User: How does a nanobody grip a patch where tryptophan, methionine and leucine side chains lie beside polar groups? The target is a cyclic-phosphate processing Receiver domain-containing protein from Stanwilliamsviridae.

Target sequence: MRVWLDDLREAPDGWLWLTSSHAAINWLEWARMMNVHPQVWSFDHDLGGDDTSRIVVLWMCEHNFWPVECKVHSANPVGIEWLRGMIQRYAPEGTLK

Starting nanobody: DVQLVESGGGSVQAGGSLRLSCAASGRTSRIQAMAWFRQAPGKEREFVVAIMRIDGSPSYADSVKGRFTISVDNAKDTVYLQMNSLKPEDTAVYYCAAVVDWAKAEGYFDYWGLGTQVTVSS

Computed backbone of the complex, before any changes:
Amino acid sequence: MRVWLDDLREAPDGWLWLTSSHAAINWLEWARMMNVHPQVWSFDHDLGGDDTSRIVVLWMCEHNFWPVECKVHSANPVGIEWLRGMIQRYAPEGTLK
Amino acid sequence: DVQLVESGGGSVQAGGSLRLSCAASGRTSRIQAMAWFRQAPGKEREFVVAIMRIDGSPSYADSVKGRFTISVDNAKDTVYLQMNSLKPEDTAVYYCAAVVDWAKAEGYFDYWGLGTQVTVSS
């Protein structure tokens, strides 16, 4: 399973496209219940309005439930640094790509 | 928006088999995932198996792996649960569930069927 979290840019073919932090967390709760880890998760930081993917990364930290691989595809340099820093610090070694 | 109707429940002896069906109707093209859950009397509802439309790979609870198989008939908008080597602990009401919109799927799933009873005698 490959997940694309972005409110504006369309997911690549064959990727699950999620457009808000709320949708992402609901999907993750479903995935955690089933013990299904995404193979790849690519994050945009800004998800429209006041919404960001930060709360999604915090959820992953709280539940210790991570994709096998995390990538960041944002154009927001502060957002990139925050997302990558949290993943680097708390996710299993080798998760951040 | 989506309705789910389970069928195929009944009584069998331990070691027997049953096949459950979940027929979906309404806006079925919007379904993103389907699952089976079960609830025995006095117990919490338990995950059995799920399948996502986009990748088609089922995920089974450990307690049913190797005994239960999910399959999908997209032409009939129907999901099946083949249950083999049934045990008394499989006795429960089995529920079908579906997700249409992940933003609205509070907790787990948007839509639930009314359930079908499975009883396994020792």

Advisor: It has to cover the oily surface closely without stranding polar groups away from water. The site spans the target's helical residues from H22 to M34, strand residues L16 and L18, and nearby loops. Numbering is sequential along each chain, with no antibody scheme. All structures here are computed, and each substitution's effect is inferred from a prediction model's score for the interface, not measured.

User: What comes of A to G at position 103 with F to I at position 109, both in the binder's CDR3?

Advisor: This variant is predicted to strengthen binding greatly and becomes the baseline. Binder A103 packs on target A23 and makes a backbone hydrogen bond to H22; glycine only grazes them, and binder A105 now bonds to H22. I109 keeps target W30 but gives up M33 and M34. Glycine may let the loop settle differently, though neither substitution can be credited alone.

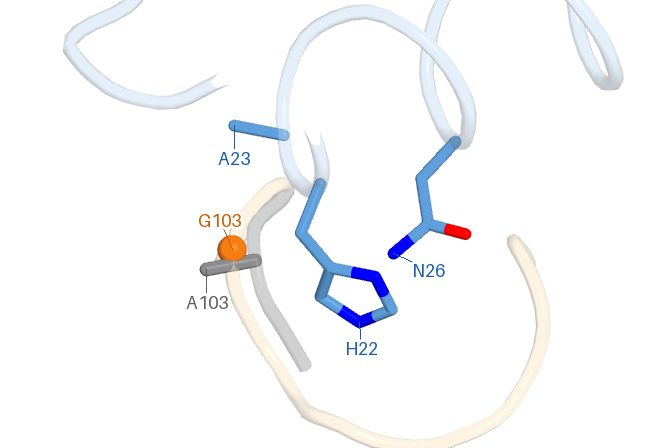
A to G at position 103 beside target H22, A23 and N26, with the old side chain gray, the new one orange and target residues blue. The close-ups each come from a single predicted structure, whose polar contacts are dashed; the text follows the consensus of the predictions, so the two can differ.

User: And I to V at position 54, in CDR2?

Advisor: It is inferior by the score, so I54 stays. Isoleucine rests on target L16, whereas the shorter valine meets M1, and binder D55 loses its own contact with M1. Reach toward the strand may matter in this baseline.

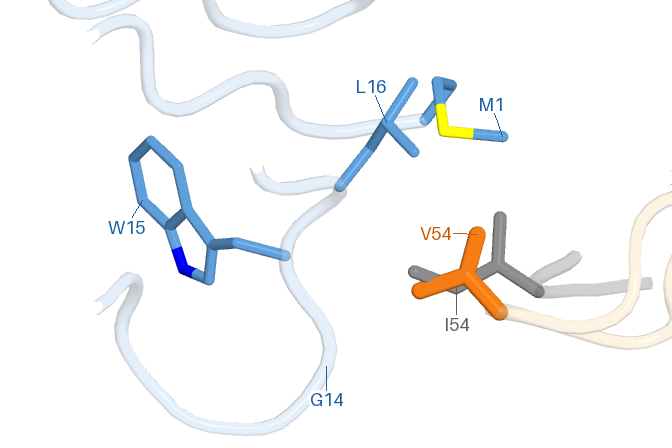
I to V at position 54, with target M1, G14, W15 and L16.

User: What about A to L at position 105 and Y to L at position 108?

Advisor: Binding is predicted to strengthen, and both CDR3 leucines carry forward. L105 keeps the backbone hydrogen bond to target H22, adds one to N26 and packs against N26, while binder G107 loses its bond there. L108 trades tyrosine's packing on target N26, E29, W30 and M33 for a backbone bond to W30. The pair may seat the loop better along the helix.

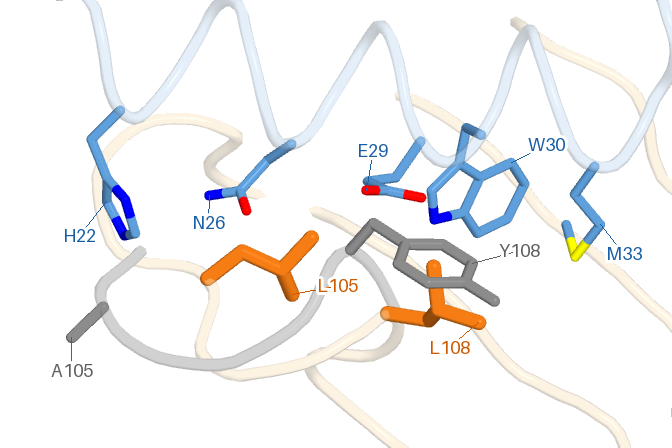
Y to L at position 108 and A to L at position 105, with target H22, N26, E29, W30 and M33.

User: How does V to A at position 99 fare with L to G at position 105?

Advisor: The variant is far inferior by the score and is dropped. In the baseline, CDR3 residue V99 lies against target W30 and L105 against N26. With both trimmed, no reliable bound arrangement emerges. Lost nonpolar surface and a floppier loop are both plausible causes.

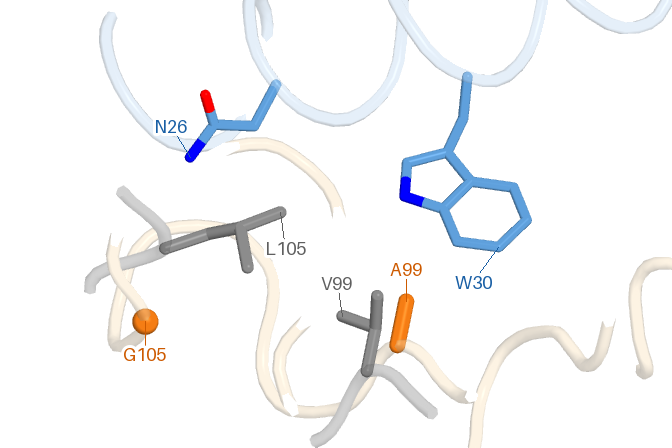
L to G at position 105 and V to A at position 99, with target N26 and W30.

User: Take L to Y at position 105 with G to S at position 107.

Advisor: That pair is predicted to weaken binding and is not kept. Y105 retains the backbone bonds to target H22 and N26 but loses leucine's packing on N26, which S107, like glycine, only brushes. Binder L108 gains target N26 and E29, while binder M52 leaves W30. The flat ring may fit here less well than leucine.

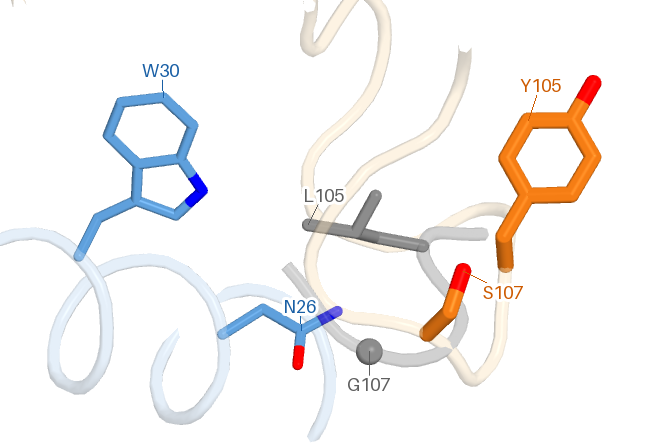
L to Y at position 105 and G to S at position 107, with target N26 and W30.

User: What does I to F at position 109 do?

Advisor: Restoring phenylalanine is superior by the score, giving a new baseline. Isoleucine touches only target W30; the ring reaches M34 too, and aromatic faces pair well with methionine. Neighbors rearrange, with binder F37 gaining target M34 and binder M52 exchanging M34 for M1 and L16. This suggests that the earlier gain came from G103, although the background has since changed.

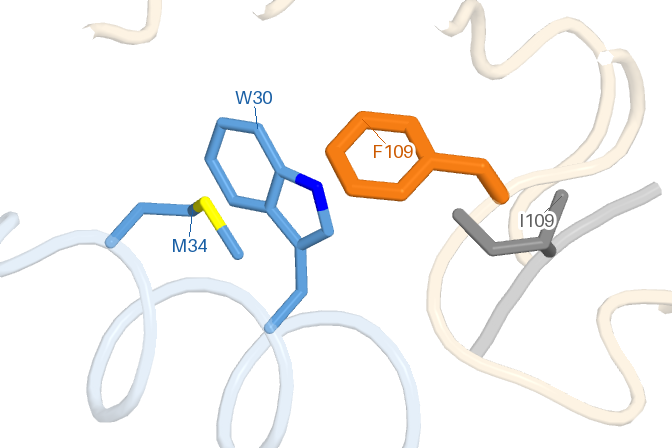
I to F at position 109, with target W30 and M34.

User: Suppose I to V at position 54 comes with S to T at position 57.

Advisor: Predicted binding is essentially unchanged, and the baseline stands. Valine now covers the same target residues as isoleucine: M1, G14, W15 and L16. CDR2 position 57 has no persistent contact either way. Valine's earlier cost therefore seems to depend on context, perhaps on whether it reaches L16.

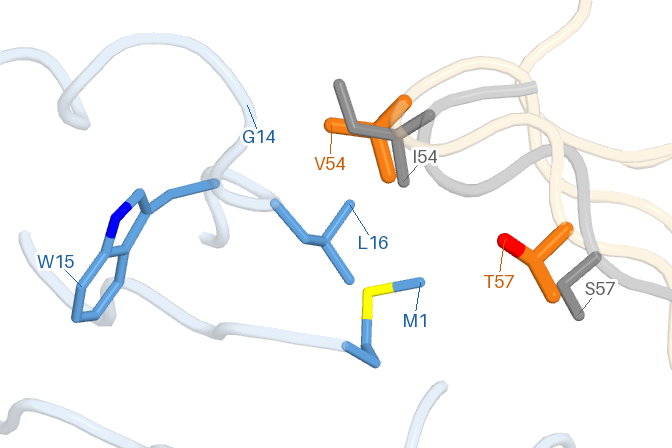
I to V at position 54 and S to T at position 57, with target M1, G14, W15 and L16.

User: And D to A at position 55 with L to V at position 108?

Advisor: Together they are predicted to weaken binding sharply, so neither is kept. CDR2 residue D55 packs on target M1, which alanine scarcely reaches. L108 by now lies across target W30 and M33, and valine holds only M33. Binder M52 also loses target L16, and binder S59 its hydrogen bond to the N35 backbone. Shortening both side chains may loosen opposite edges of the interface.

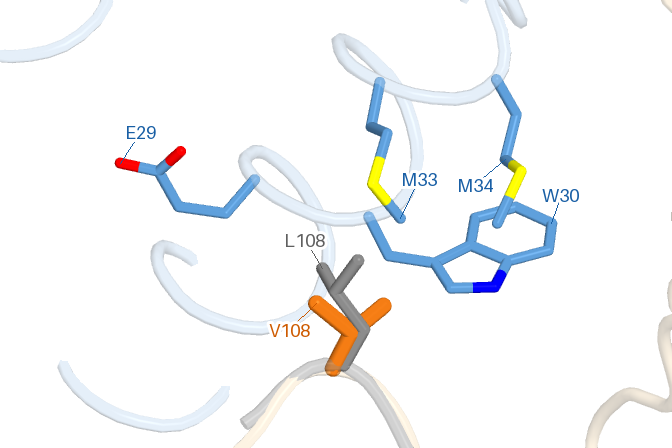
L to V at position 108, with target E29, W30, M33 and M34.

User: How about V to F at position 99 and W to M at position 102?

Advisor: By the score this is far inferior, and it is discarded. CDR3 residue W102 spans target L18, A23, W27 and W30, with a backbone bond to N26. The variant has no trustworthy pose, so the cause is uncertain: methionine may fail to replace that broad ring, or phenylalanine may crowd W30 where valine fits.

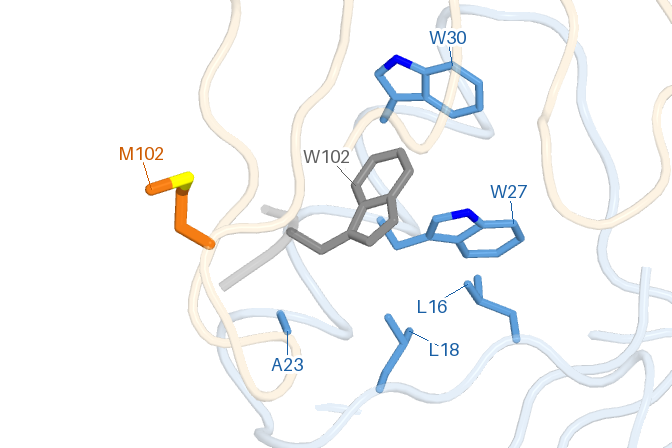
W to M at position 102, laid onto the baseline's pose, with target L16, L18, A23, W27 and W30.

User: What happens with S to T at position 57 alone?

Advisor: The score is about level, and S57 remains. Neither side chain makes lasting contact with the target, so the extra methyl group probably has nothing to press against.

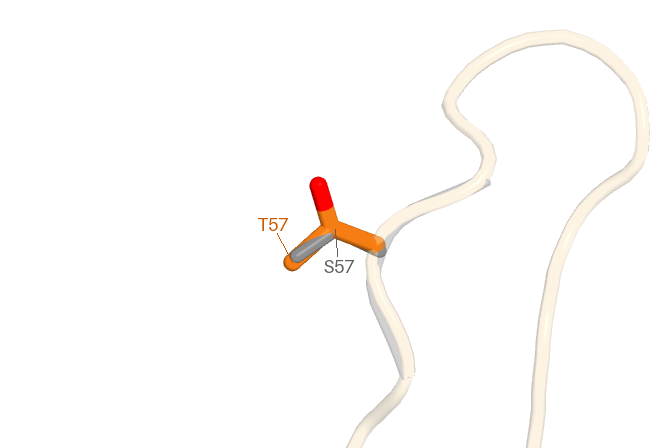
S to T at position 57, with no target residue close enough to draw.

User: What follows from W to M at position 102 with G to V at position 103?

Advisor: A large weakening of binding is predicted, and the baseline holds. The variant cannot be placed with confidence. It removes the ring bridging the target's strand and helix, and puts a branched side chain where glycine skims target H22, A23 and N26. Either could unseat the loop.

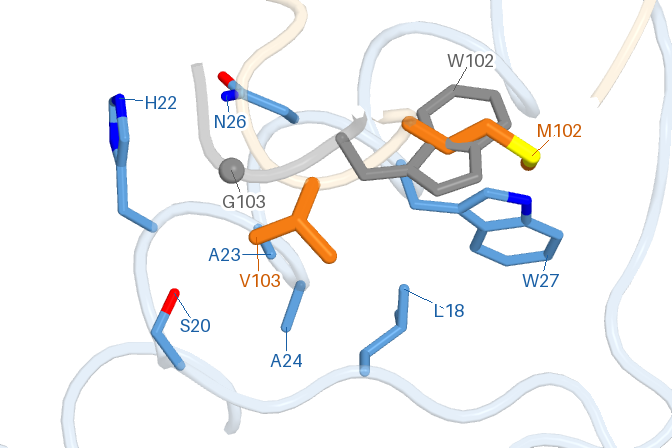
W to M at position 102 and G to V at position 103, laid onto the baseline's pose, near target L18, H22, A23, N26 and W27.

User: Consider A to K at position 33 and I to R at position 54.

Advisor: These are far inferior by the score and are left behind. Binder A33, in CDR1, sits against target W30, and I54 covers M1, G14, W15 and L16. No dependable complex is predicted. Long, positively charged side chains probably suit these largely nonpolar surroundings poorly, though their separate effects are unknown.

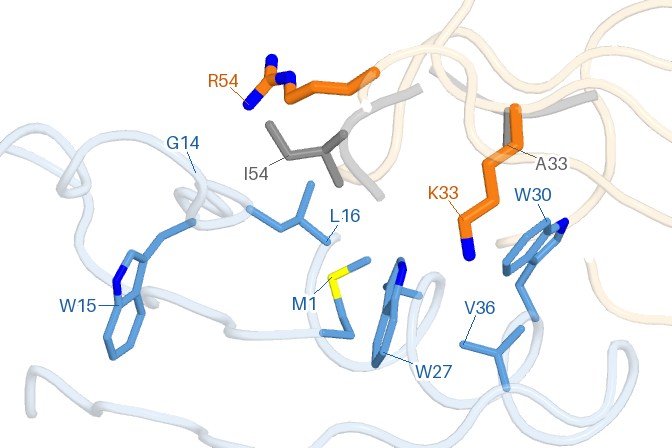
I to R at position 54 and A to K at position 33, laid onto the baseline's pose, near target M1, W15, L16, W27 and W30.

User: And W to L at position 102 with G to H at position 103?

Advisor: Binding is predicted to weaken greatly, and both are rejected. The pose is too uncertain for new contacts to be read. Leucine offers much less surface than tryptophan for target L18, W27 and W30, while histidine adds bulk close to the helix, and either may be responsible.

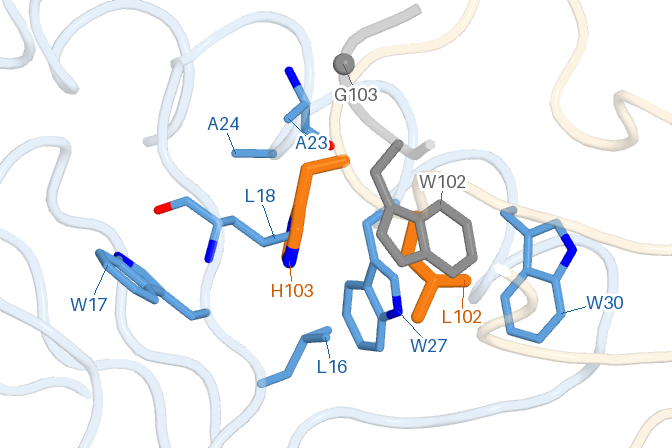
W to L at position 102 and G to H at position 103, laid onto the baseline's pose, near target L18, A23, W27 and W30.

User: What is the effect of K to R at position 104?

Advisor: It makes no appreciable difference to the score, so K104 stays. The swap preserves the positive charge, and despite its place in CDR3, neither residue steadily touches the target.

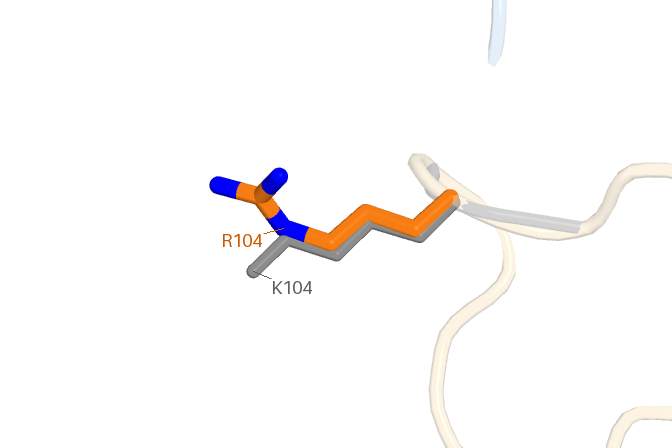
K to R at position 104, with no target residue near enough to show.

User: How do W to F at position 102 and L to Y at position 108 compare with the baseline?

Advisor: They are inferior by the score and are not adopted. F102 keeps target W27, W30 and the backbone bond to N26, but loses L18 and A23. Y108 keeps target W30 and M33 and adds a backbone bond to W30, while binder M52 loses W27 and binder L105 its packing on N26. The smaller ring at 102 seems to do part of tryptophan's job, though tyrosine may share the cost.

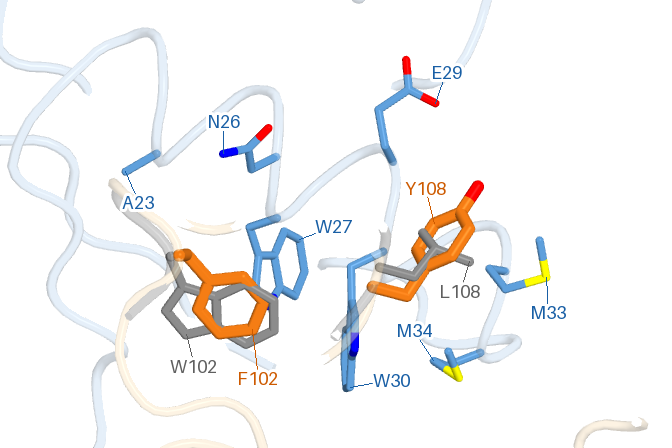
W to F at position 102 and L to Y at position 108, with target A23, N26, W27, W30 and M33.

User: What about A to S at position 50 with F to Y at position 109?

Advisor: The pair is predicted to weaken binding markedly and is set aside. CDR2 residue A50 and F109 each touch target W30 and M34. Both replacements lose M34, although Y109 gains a hydrogen bond to W30. Binder A33, F37 and M52 lose target W30, M34 and W27, respectively. The added hydroxyls probably disturb a snug, oily cluster more than the new bond repays.

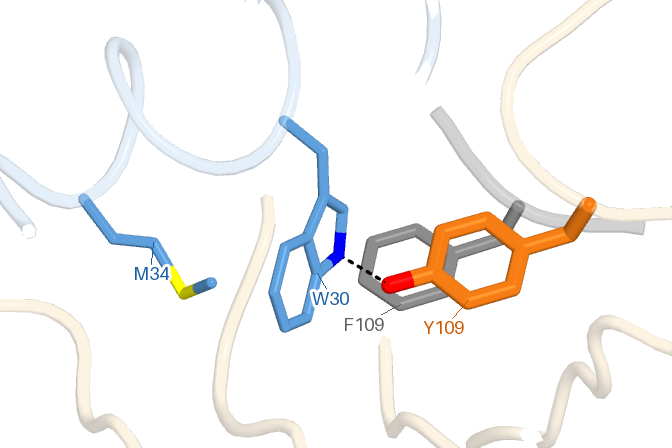
F to Y at position 109, with target W30 and M34.

User: And L to P at position 105 with L to S at position 108?

Advisor: This variant comes out far inferior by the score, with no credible pose, and the leucines remain. Proline restricts the backbone and lacks an amide hydrogen, which could disrupt the hydrogen bonding to target N26. Serine removes the nonpolar cover over target W30 and M33.

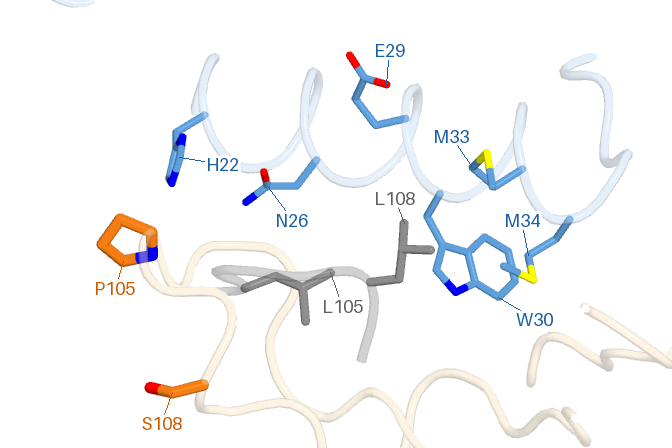
L to S at position 108 and L to P at position 105, laid onto the baseline's pose, near target H22, N26, W30 and M33.

User: What does L to Y at position 105 do by itself?

Advisor: It is predicted to weaken binding greatly, so L105 stays. Leucine packs on target N26 and bonds to it through the backbone; tyrosine only grazes H22 and N26. Binder L108 and F109 gain target E29 and M33, but binder M52 loses L16 and binder S59 its bonds to the M34 and N35 backbone. The ring apparently shifts the whole fit.

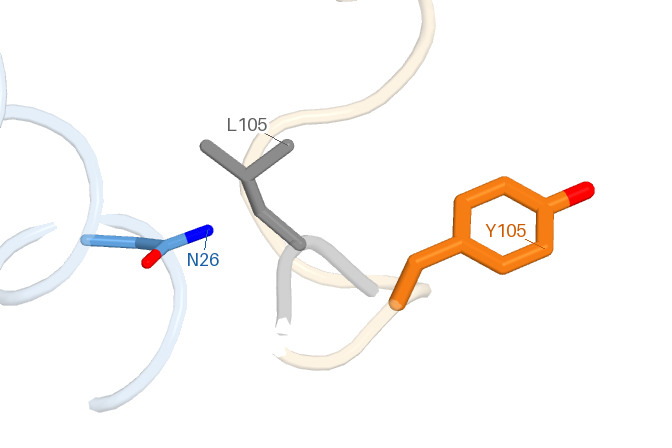
L to Y at position 105, with target N26.

User: Which design is best overall, and what does this target want?

Advisor: The best carries A to G at position 103, A to L at position 105 and Y to L at position 108, with F109 restored. It is far superior to the start by the score, and its interface is confidently predicted.

Final nanobody: DVQLVESGGGSVQAGGSLRLSCAASGRTSRIQAMAWFRQAPGKEREFVVAIMRIDGSPSYADSVKGRFTISVDNAKDTVYLQMNSLKPEDTAVYYCAAVVDWGKLEGLFDYWGLGTQVTVSS

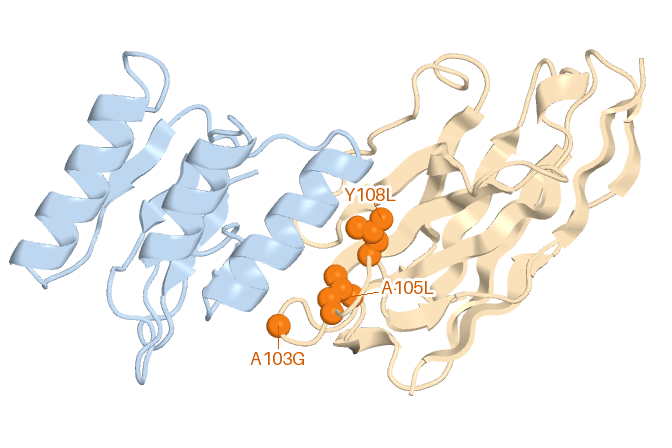
The whole final complex, with the target pale blue, the binder pale orange and side chains that differ from the start as orange spheres.

The predictions favor close nonpolar packing around target W30 and M34. In CDR3, that means V99, a broad tryptophan at 102 reaching from L18 to the helix, flexible glycine at 103, leucine at 105 against N26, leucine at 108 over W30 and M33, and phenylalanine at 109 over W30 and M34. Backbone hydrogen bonds from binder positions 102 and 105 to target N26 accompany this packing.

Elsewhere, the favored binder keeps small A33 and A50 against W30, framework F37 and F47 on M34, and M52 and I54 toward M1 and L16, with S59 bonding to the target's backbone. Positions 57 and 104 tolerate conservative swaps. The predictions disfavor tyrosine at 105 and, on evidence from paired substitutions only, smaller residues at 102 or 108, bulk at 103, charge at 33 and 54, and hydroxyls at 50 and 109.